Side-chain swaps in a minibinder against an OmpA-like domain

The target is an OmpA-like domain-containing protein from Pseudomonadota.

Target sequence: MLKLILSLSLLTSNPVFACIASENFDIYFSTDSSHISNFEIARIAKWAADQKINYANHLAKETTLISGHAEESEQRALALAQSRIQTAYALLEQLGFLRGTIKTSARVYSHGDVDNGRRVEISFLPDCPNKCCDGK

Starting binder sequence: SERIPLSPDLTVSIRSSKVGKQSTIQAEIFKPDGKEFRSLPVEPDKPDQNIDQLMAQYGLGPASPEFRREFKRLLAKAVAQQ

Backbone model:
Amino acid sequence: MLKLILSLSLLTSNPVFACIASENFDIYFSTDSSHISNFEIARIAKWAADQKINYANHLAKETTLISGHAEESEQRALALAQSRIQTAYALLEQLGFLRGTIKTSARVYSHGDVDNGRRVEISFLPDCPNKCCDGK
Amino acid sequence: SERIPLSPDLTVSIRSSKVGKQSTIQAEIFKPDGKEFRSLPVEPDKPDQNIDQLMAQYGLGPASPEFRREFKRLLAKAVAQQ
């Protein structure tokens, strides 16, 4: 019984995500603002550097989707979502992150459609989506 | 937009959008409560690669032939709406 329980516990593995389809990052904003705070800048700078290291050999045909979000209760919500894209794009460009294909999407969310609609979602998809592609 | 099962807990739809003059096709991933939580870019000329990447991201096995057909059908609809 005890040996079987210990063996079963050792066979339960944590999820391994070494081979994932995309790397995602969320930049958060104050209501009615497209300004990226210094705290958020520090967060995205670290994340962007990590992606450049982790995918150095995969960056030839990558795609980055910059999805600007606003909540319908925000002033001029669609224009705000677009401004958030522009601010995020400028920051990612300054960080030297943007290579390959860059796509943008803007959307206004109704209440309950998403957990936090005051954000930009960065979806980074390398041509080979993870380190597993290097195994040859 | 039409949603198809990705797993017991997740559904996916495909949406086209336009910002300025650029059109974008993306997959949107939904939680069981119906809330969207991820958007992923889709390359229309590489549908099987996109499907395989999606399965890998959520720790799923190879996509069934039925899922591949439904995903490609939704992709074709999204391309037609551009």

Every structure and every verdict on binding here comes from computation, not from experiment.

Q: The starting binder is the first reference, the best design so far against which a candidate is judged. Its strand residue R38 rests against target N24 and forms salt bridges with D26 and E121. How does R38H fare?

A: The swap is predicted to be strongly deleterious, and no reliable binding arrangement emerges. Histidine is shorter and mostly uncharged, so it probably serves these acidic neighbours poorly.

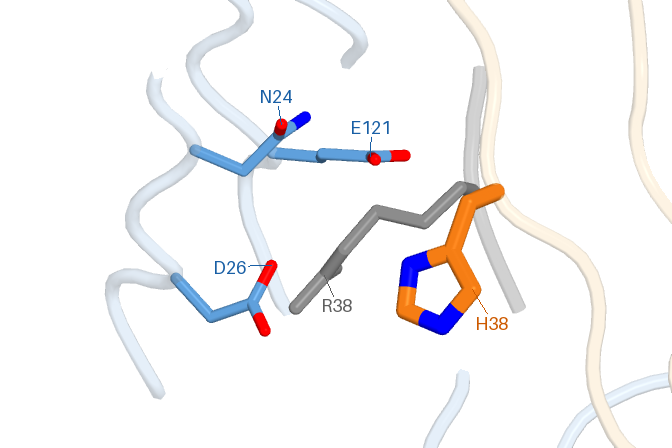
R38H laid onto the reference pose near target N24, D26 and E121, with the old side chain gray, the new one orange and target residues blue. Throughout, dashed lines are the polar contacts of just the one model drawn; only those that persist from model to model count as bonds in the text.

Q: Binder V19 lies against target S105 and A106, while binder F37 only grazes target R119 and E121. What happens with V19I and F37I together?

A: This candidate ranks far worse and cannot be placed on the target with confidence. There are no dependable contacts to interpret, and either swap could be responsible.

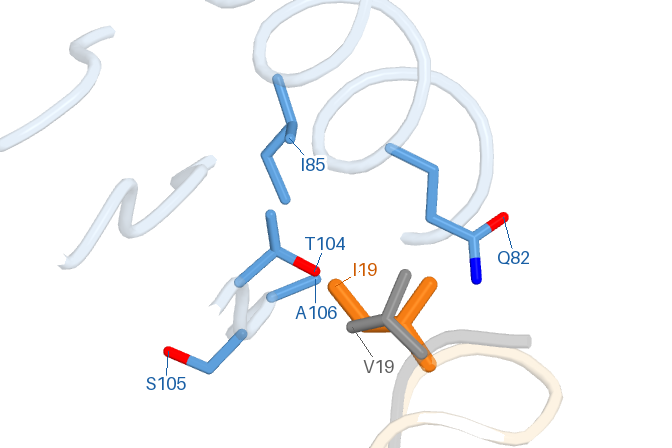
V19I with target Q82, I85, T104, S105 and A106.

Q: V19L changes the same valine beside target S105 and A106. It comes with Q53N, in the binder's first helix, where glutamine brushes target L125. How does the pair rank?

A: The result is a large predicted gain, and both swaps enter the reference. L19 packs against target Q82 and T104, and N53 against target A21. Leucine's longer reach may fill the local surface better than valine or isoleucine can, but this candidate does not separate the two swaps.

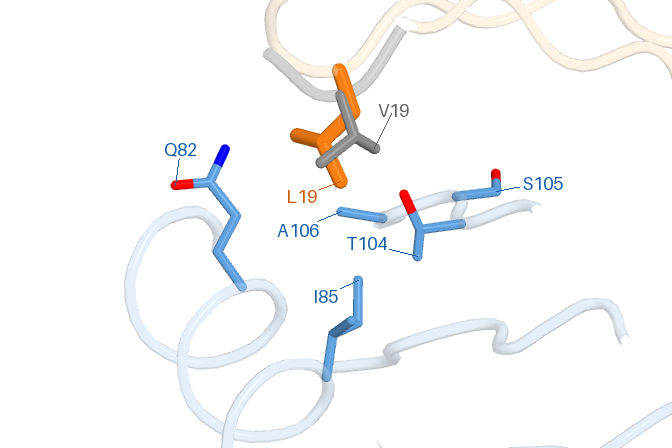
V19L with target Q82, I85, T104, S105 and A106.

Q: Binder loop residue K35 lies along target G112, D113 and V114 and makes a salt bridge with D115. What does K35E do?

A: A large loss is predicted. E35 hardly reaches target D115, binder K31 loses its bridge to that aspartate, and binder E36 loses its bonds to target R107 and Y109. A new backbone bond from binder G34 to target D115, and packing of binder F37 against target H69 and Y109, do not compensate. Charge repulsion probably rearranges the loop.

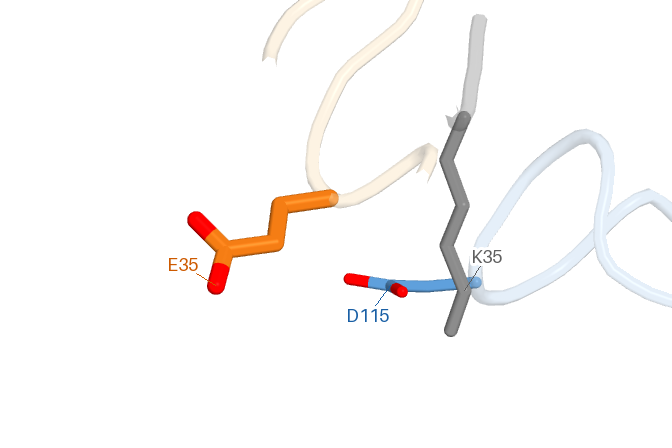
K35E near target D115, with the old binder laid onto the new pose.

Q: Binder Q26 touches target L65 and hydrogen-bonds to S105, and the backbone of binder V42 bonds to target K103. What follows from Q26H with V42D?

A: Together they rank far worse. H26 keeps the L65 contact but loses the S105 bond, while D42 keeps the backbone bond. Binder Q22 and K35 lose some packing, and binder R38 ends up near the like-charged target R119. The missing hydrogen bond may matter, though neither swap is tested alone.

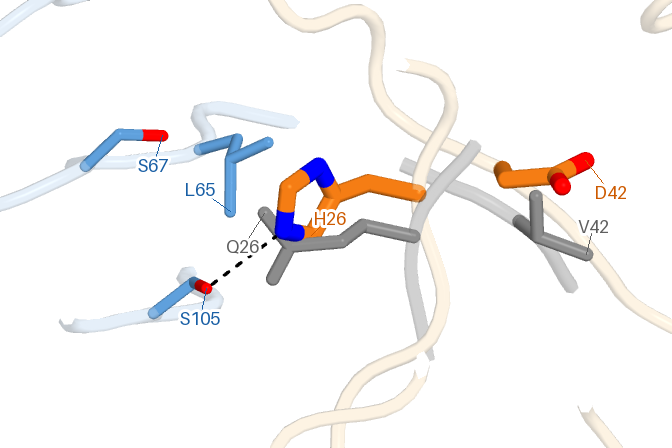
Q26H and V42D with target L65, S67 and S105.

Q: Binder G34, in a loop, makes only glancing contact with target D113. What is the effect of G34R?

A: It is predicted to be deleterious. Arginine makes the same faint contact, so the contacts do not explain the loss. The loop may need glycine's backbone freedom.

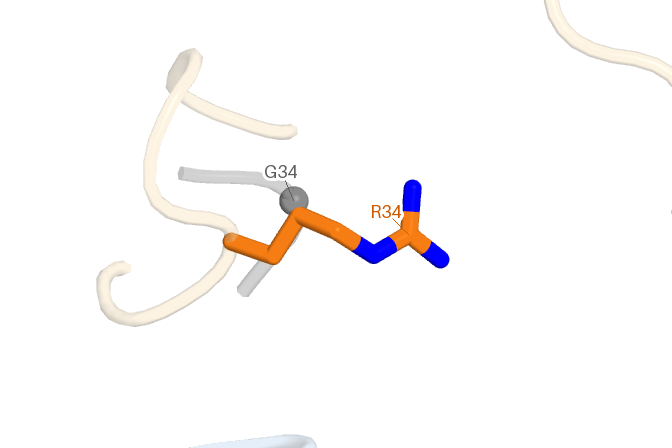
G34R, with no target residue close enough to be drawn.

Q: Binder strand residue Q22 leans on target K103 and hydrogen-bonds to the backbone of I102 and T104, as well as to the T104 side chain. How does Q22M compare?

A: The swap is predicted to be neutral and is not kept. M22 retains the K103 packing without the hydrogen bonds, which suggests that a similarly long, less polar side chain can make up for them.

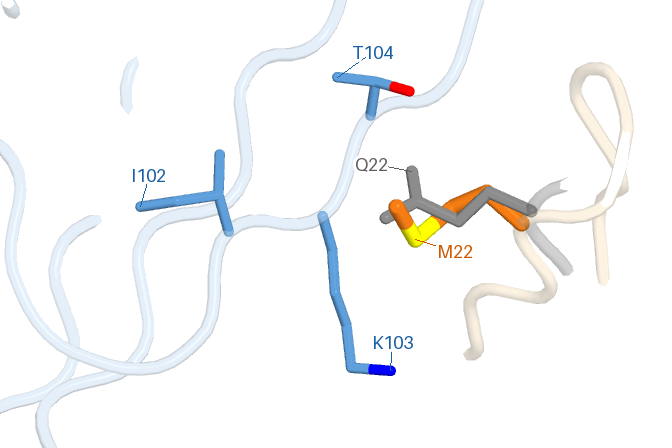
Q22M with target I102, K103 and T104.

Q: Binder E36 forms a salt bridge with target R107, touches and hydrogen-bonds to Y109, and pairs backbones with D113. It also sits near the target's acidic E121. What does E36A do?

A: The ranking is essentially unchanged, so the reference stands. A36 keeps the backbone bond, and binder E28 picks up a hydrogen bond to target Y109. That substitute bond, along with relief from repulsion by E121, may offset what is lost.

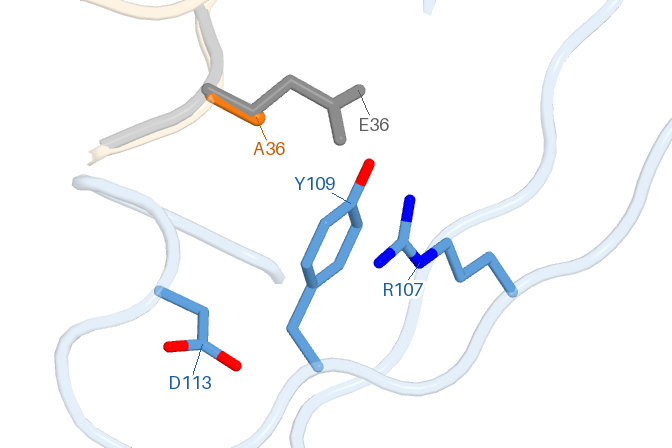
E36A with target R107, Y109 and D113.

Q: From the binder's first helix, Q57 contacts target A21 and hydrogen-bonds to both the backbone and side chain of S22. What about Q57D?

A: This is a predicted loss. D57 has no lasting contact, the binder shifts, and binder K31 and K35 lose contacts with the target loop around D115. Aspartate is probably too short to reach, and its side chain cannot donate hydrogen bonds as glutamine's does.

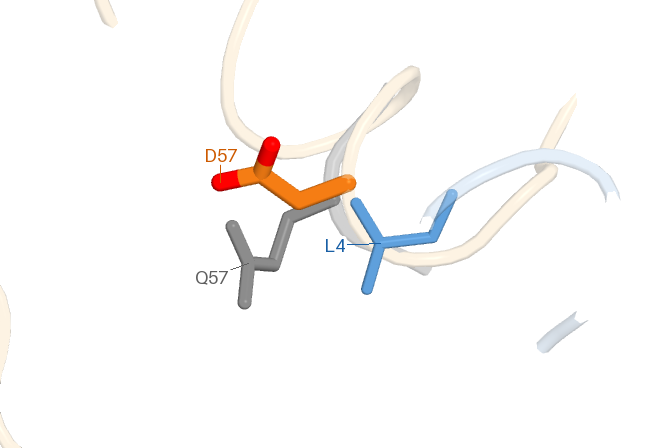
Q57D with target L4, the old binder laid onto the new pose.

Q: The reference still has E36, bonded to target R107, Y109 and D113 and close to E121. How does E36Y fare?

A: It is predicted to be beneficial and joins the reference. Y36 packs against target H69, Y109, V114 and E121, keeps the D113 backbone bond and hydrogen-bonds to E121. Nearby, binder S39 loses a bond to target E121, and binder P41 trades target L65 for S123. Since removing the charge with alanine is neutral, the gain likely comes from what the ring and its hydroxyl add.

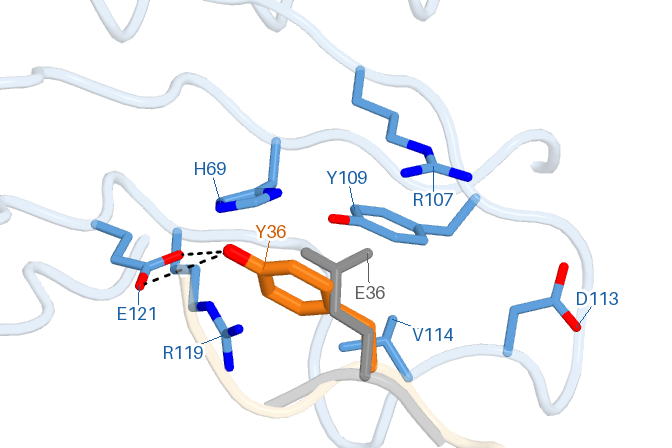
E36Y with target H69, R107, Y109, D113, V114, R119 and E121.

Q: Binder Y36 now sits among target H69, Y109, V114 and E121, while binder F37 just skims target R119. What happens with Y36E plus F37K?

A: The pair ranks far worse and yields no trustworthy pose. The previous reference has E36 and does dock, so F37K is implicated in that failure. Phenylalanine may support the binder's own structure, which would also fit the candidate containing F37I.

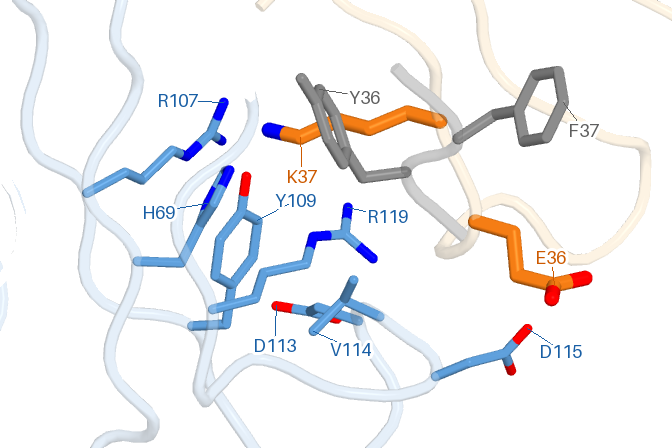
Y36E and F37K laid onto the reference pose, with target H69, R107, Y109, D113, V114, D115 and R119.

Q: Binder strand residue S39 uses its backbone to hydrogen-bond with target N24, E121 and S123. What is expected of S39K?

A: The prediction is a large loss. K39 keeps the E121 and S123 bonds and presses against target L65 and S67, but the N24 bond disappears, as does the bond from binder R15 to target S105. A long, charged side chain probably crowds a spot suited to a small one.

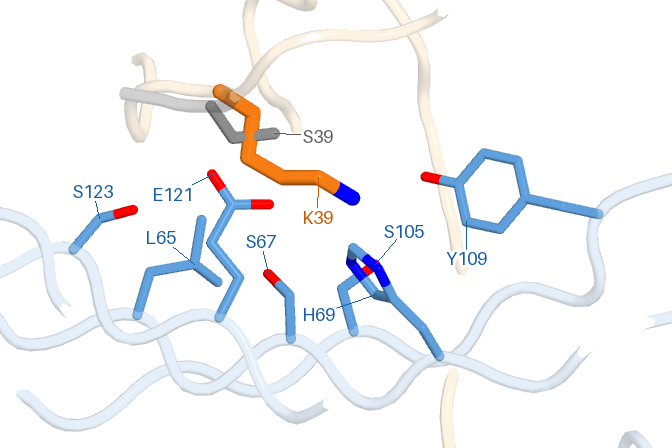
S39K with target L65, S67, H69, S105, Y109, E121 and S123.

Q: Binder L40 lightly touches target A21, S22 and L65, and binder N53 rests on target A21. How do L40V and N53Q rank together?

A: They come out about level with the reference and are not adopted. V40 grazes target S22, and Q53 packs against target L125 and C133. Binder Q49 also reaches C133, while binder Q57 loses its bond to the target A21 backbone. Tolerance of glutamine here hints that V19L drives the earlier gain, although L40V clouds the comparison.

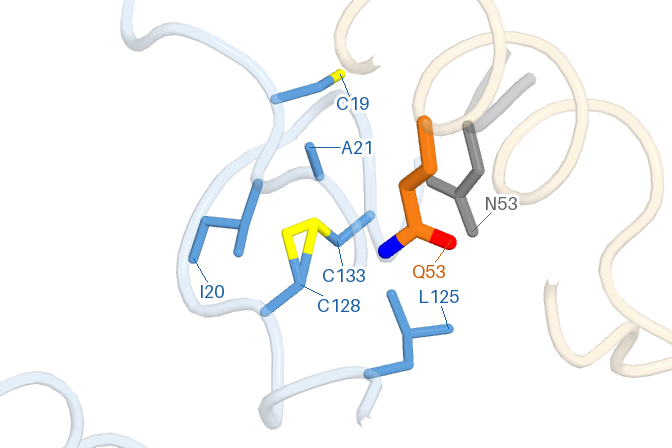
N53Q with target C19, I20, A21, L125, C128 and C133.

Q: Binder R15 hydrogen-bonds to target S105 and the A106 backbone, and lies against the like-charged R107. Binder N53 touches target A21. What do R15D and N53Y do?

A: The combination is predicted to be strongly deleterious. D15 holds no stable contact, and Y53 lies against target L125 and P129. Losing arginine's reach and hydrogen bonds plausibly outweighs any relief of repulsion, but the tyrosine could contribute too.

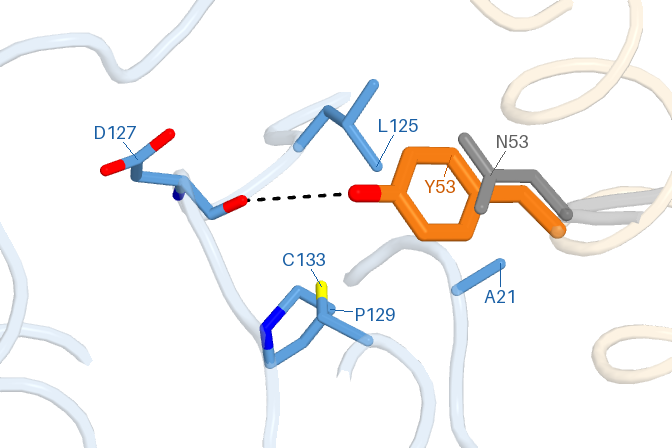
N53Y with target A21, L125, D127, P129 and C133.

Q: Binder Q22 and T24 both contact target K103 and bond to T104, and Q22 also bonds to target I102. How does Q22D with T24S compare?

A: It ranks worse. S24 preserves threonine's contacts, whereas D22 falls out of steady contact. Given that methionine is tolerated at 22, aspartate's short reach or charge is the likelier cause, though it is not isolated.

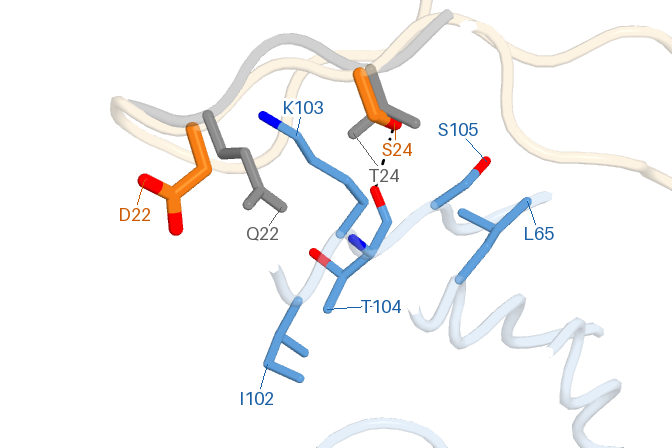
Q22D and T24S with target L65, I102, K103, T104 and S105.

Q: In the current reference, binder R38 packs against target N24. What is the effect of R38K?

A: It is predicted to be neutral, leaving the reference as it is. K38 only brushes target N24 and E121. Set beside R38H, made in a different background, this suggests that a long, positive side chain matters more than its exact contacts.

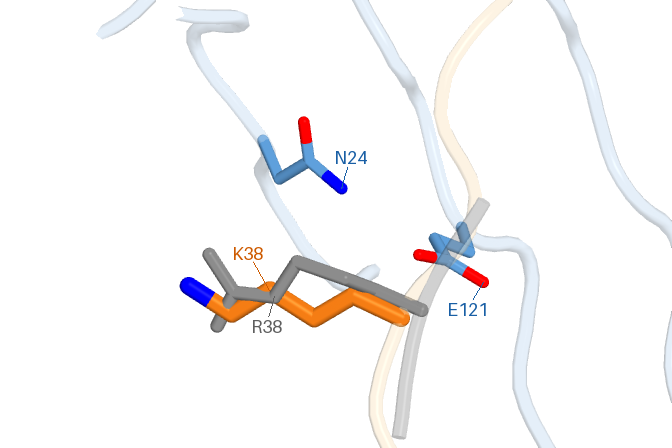
R38K with target N24 and E121.

The best design carries V19L, E36Y and Q53N. It ranks far better than the starting binder, and its interface is predicted with confidence.

Final binder sequence: SERIPLSPDLTVSIRSSKLGKQSTIQAEIFKPDGKYFRSLPVEPDKPDQNIDNLMAQYGLGPASPEFRREFKRLLAKAVAQQ

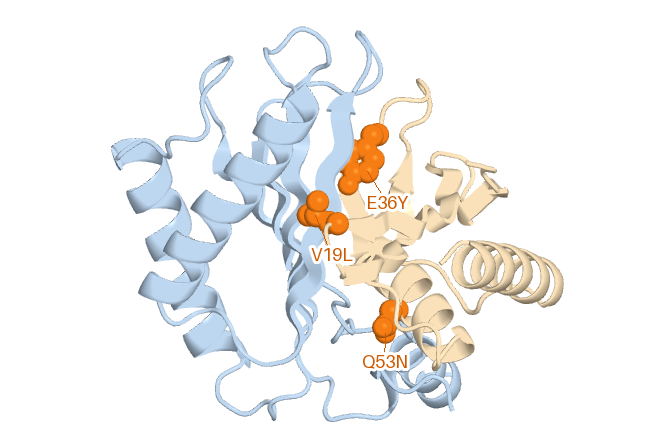
The whole final complex, with the target pale blue, the binder pale orange and the side chains that differ from the start as orange spheres.

The predictions favor a binder whose strands lie against the target's strands, flanked by loop and helix contacts. The clearest preference is for tyrosine at binder position 36, among target H69, Y109, V114 and E121. Leucine at 19, against target Q82 and T104, is favored in combination with asparagine at 53. The predictions also favor lysine at 35 opposite target D115, a long positive side chain at 38, a small one at 39, and glutamine at 57 beside target A21 and S22. Either glutamine or methionine serves at 22, against target K103.

Paired swaps give less direct support for keeping binder R15 and Q26, which both bond to target S105. Binder G34 and F37 appear worth keeping despite their scant contact with the target. The predictions disfavor acidic residues at 35 and 57, and possibly at 15 and 22, along with histidine at 38 and long, charged side chains at 34 and 39.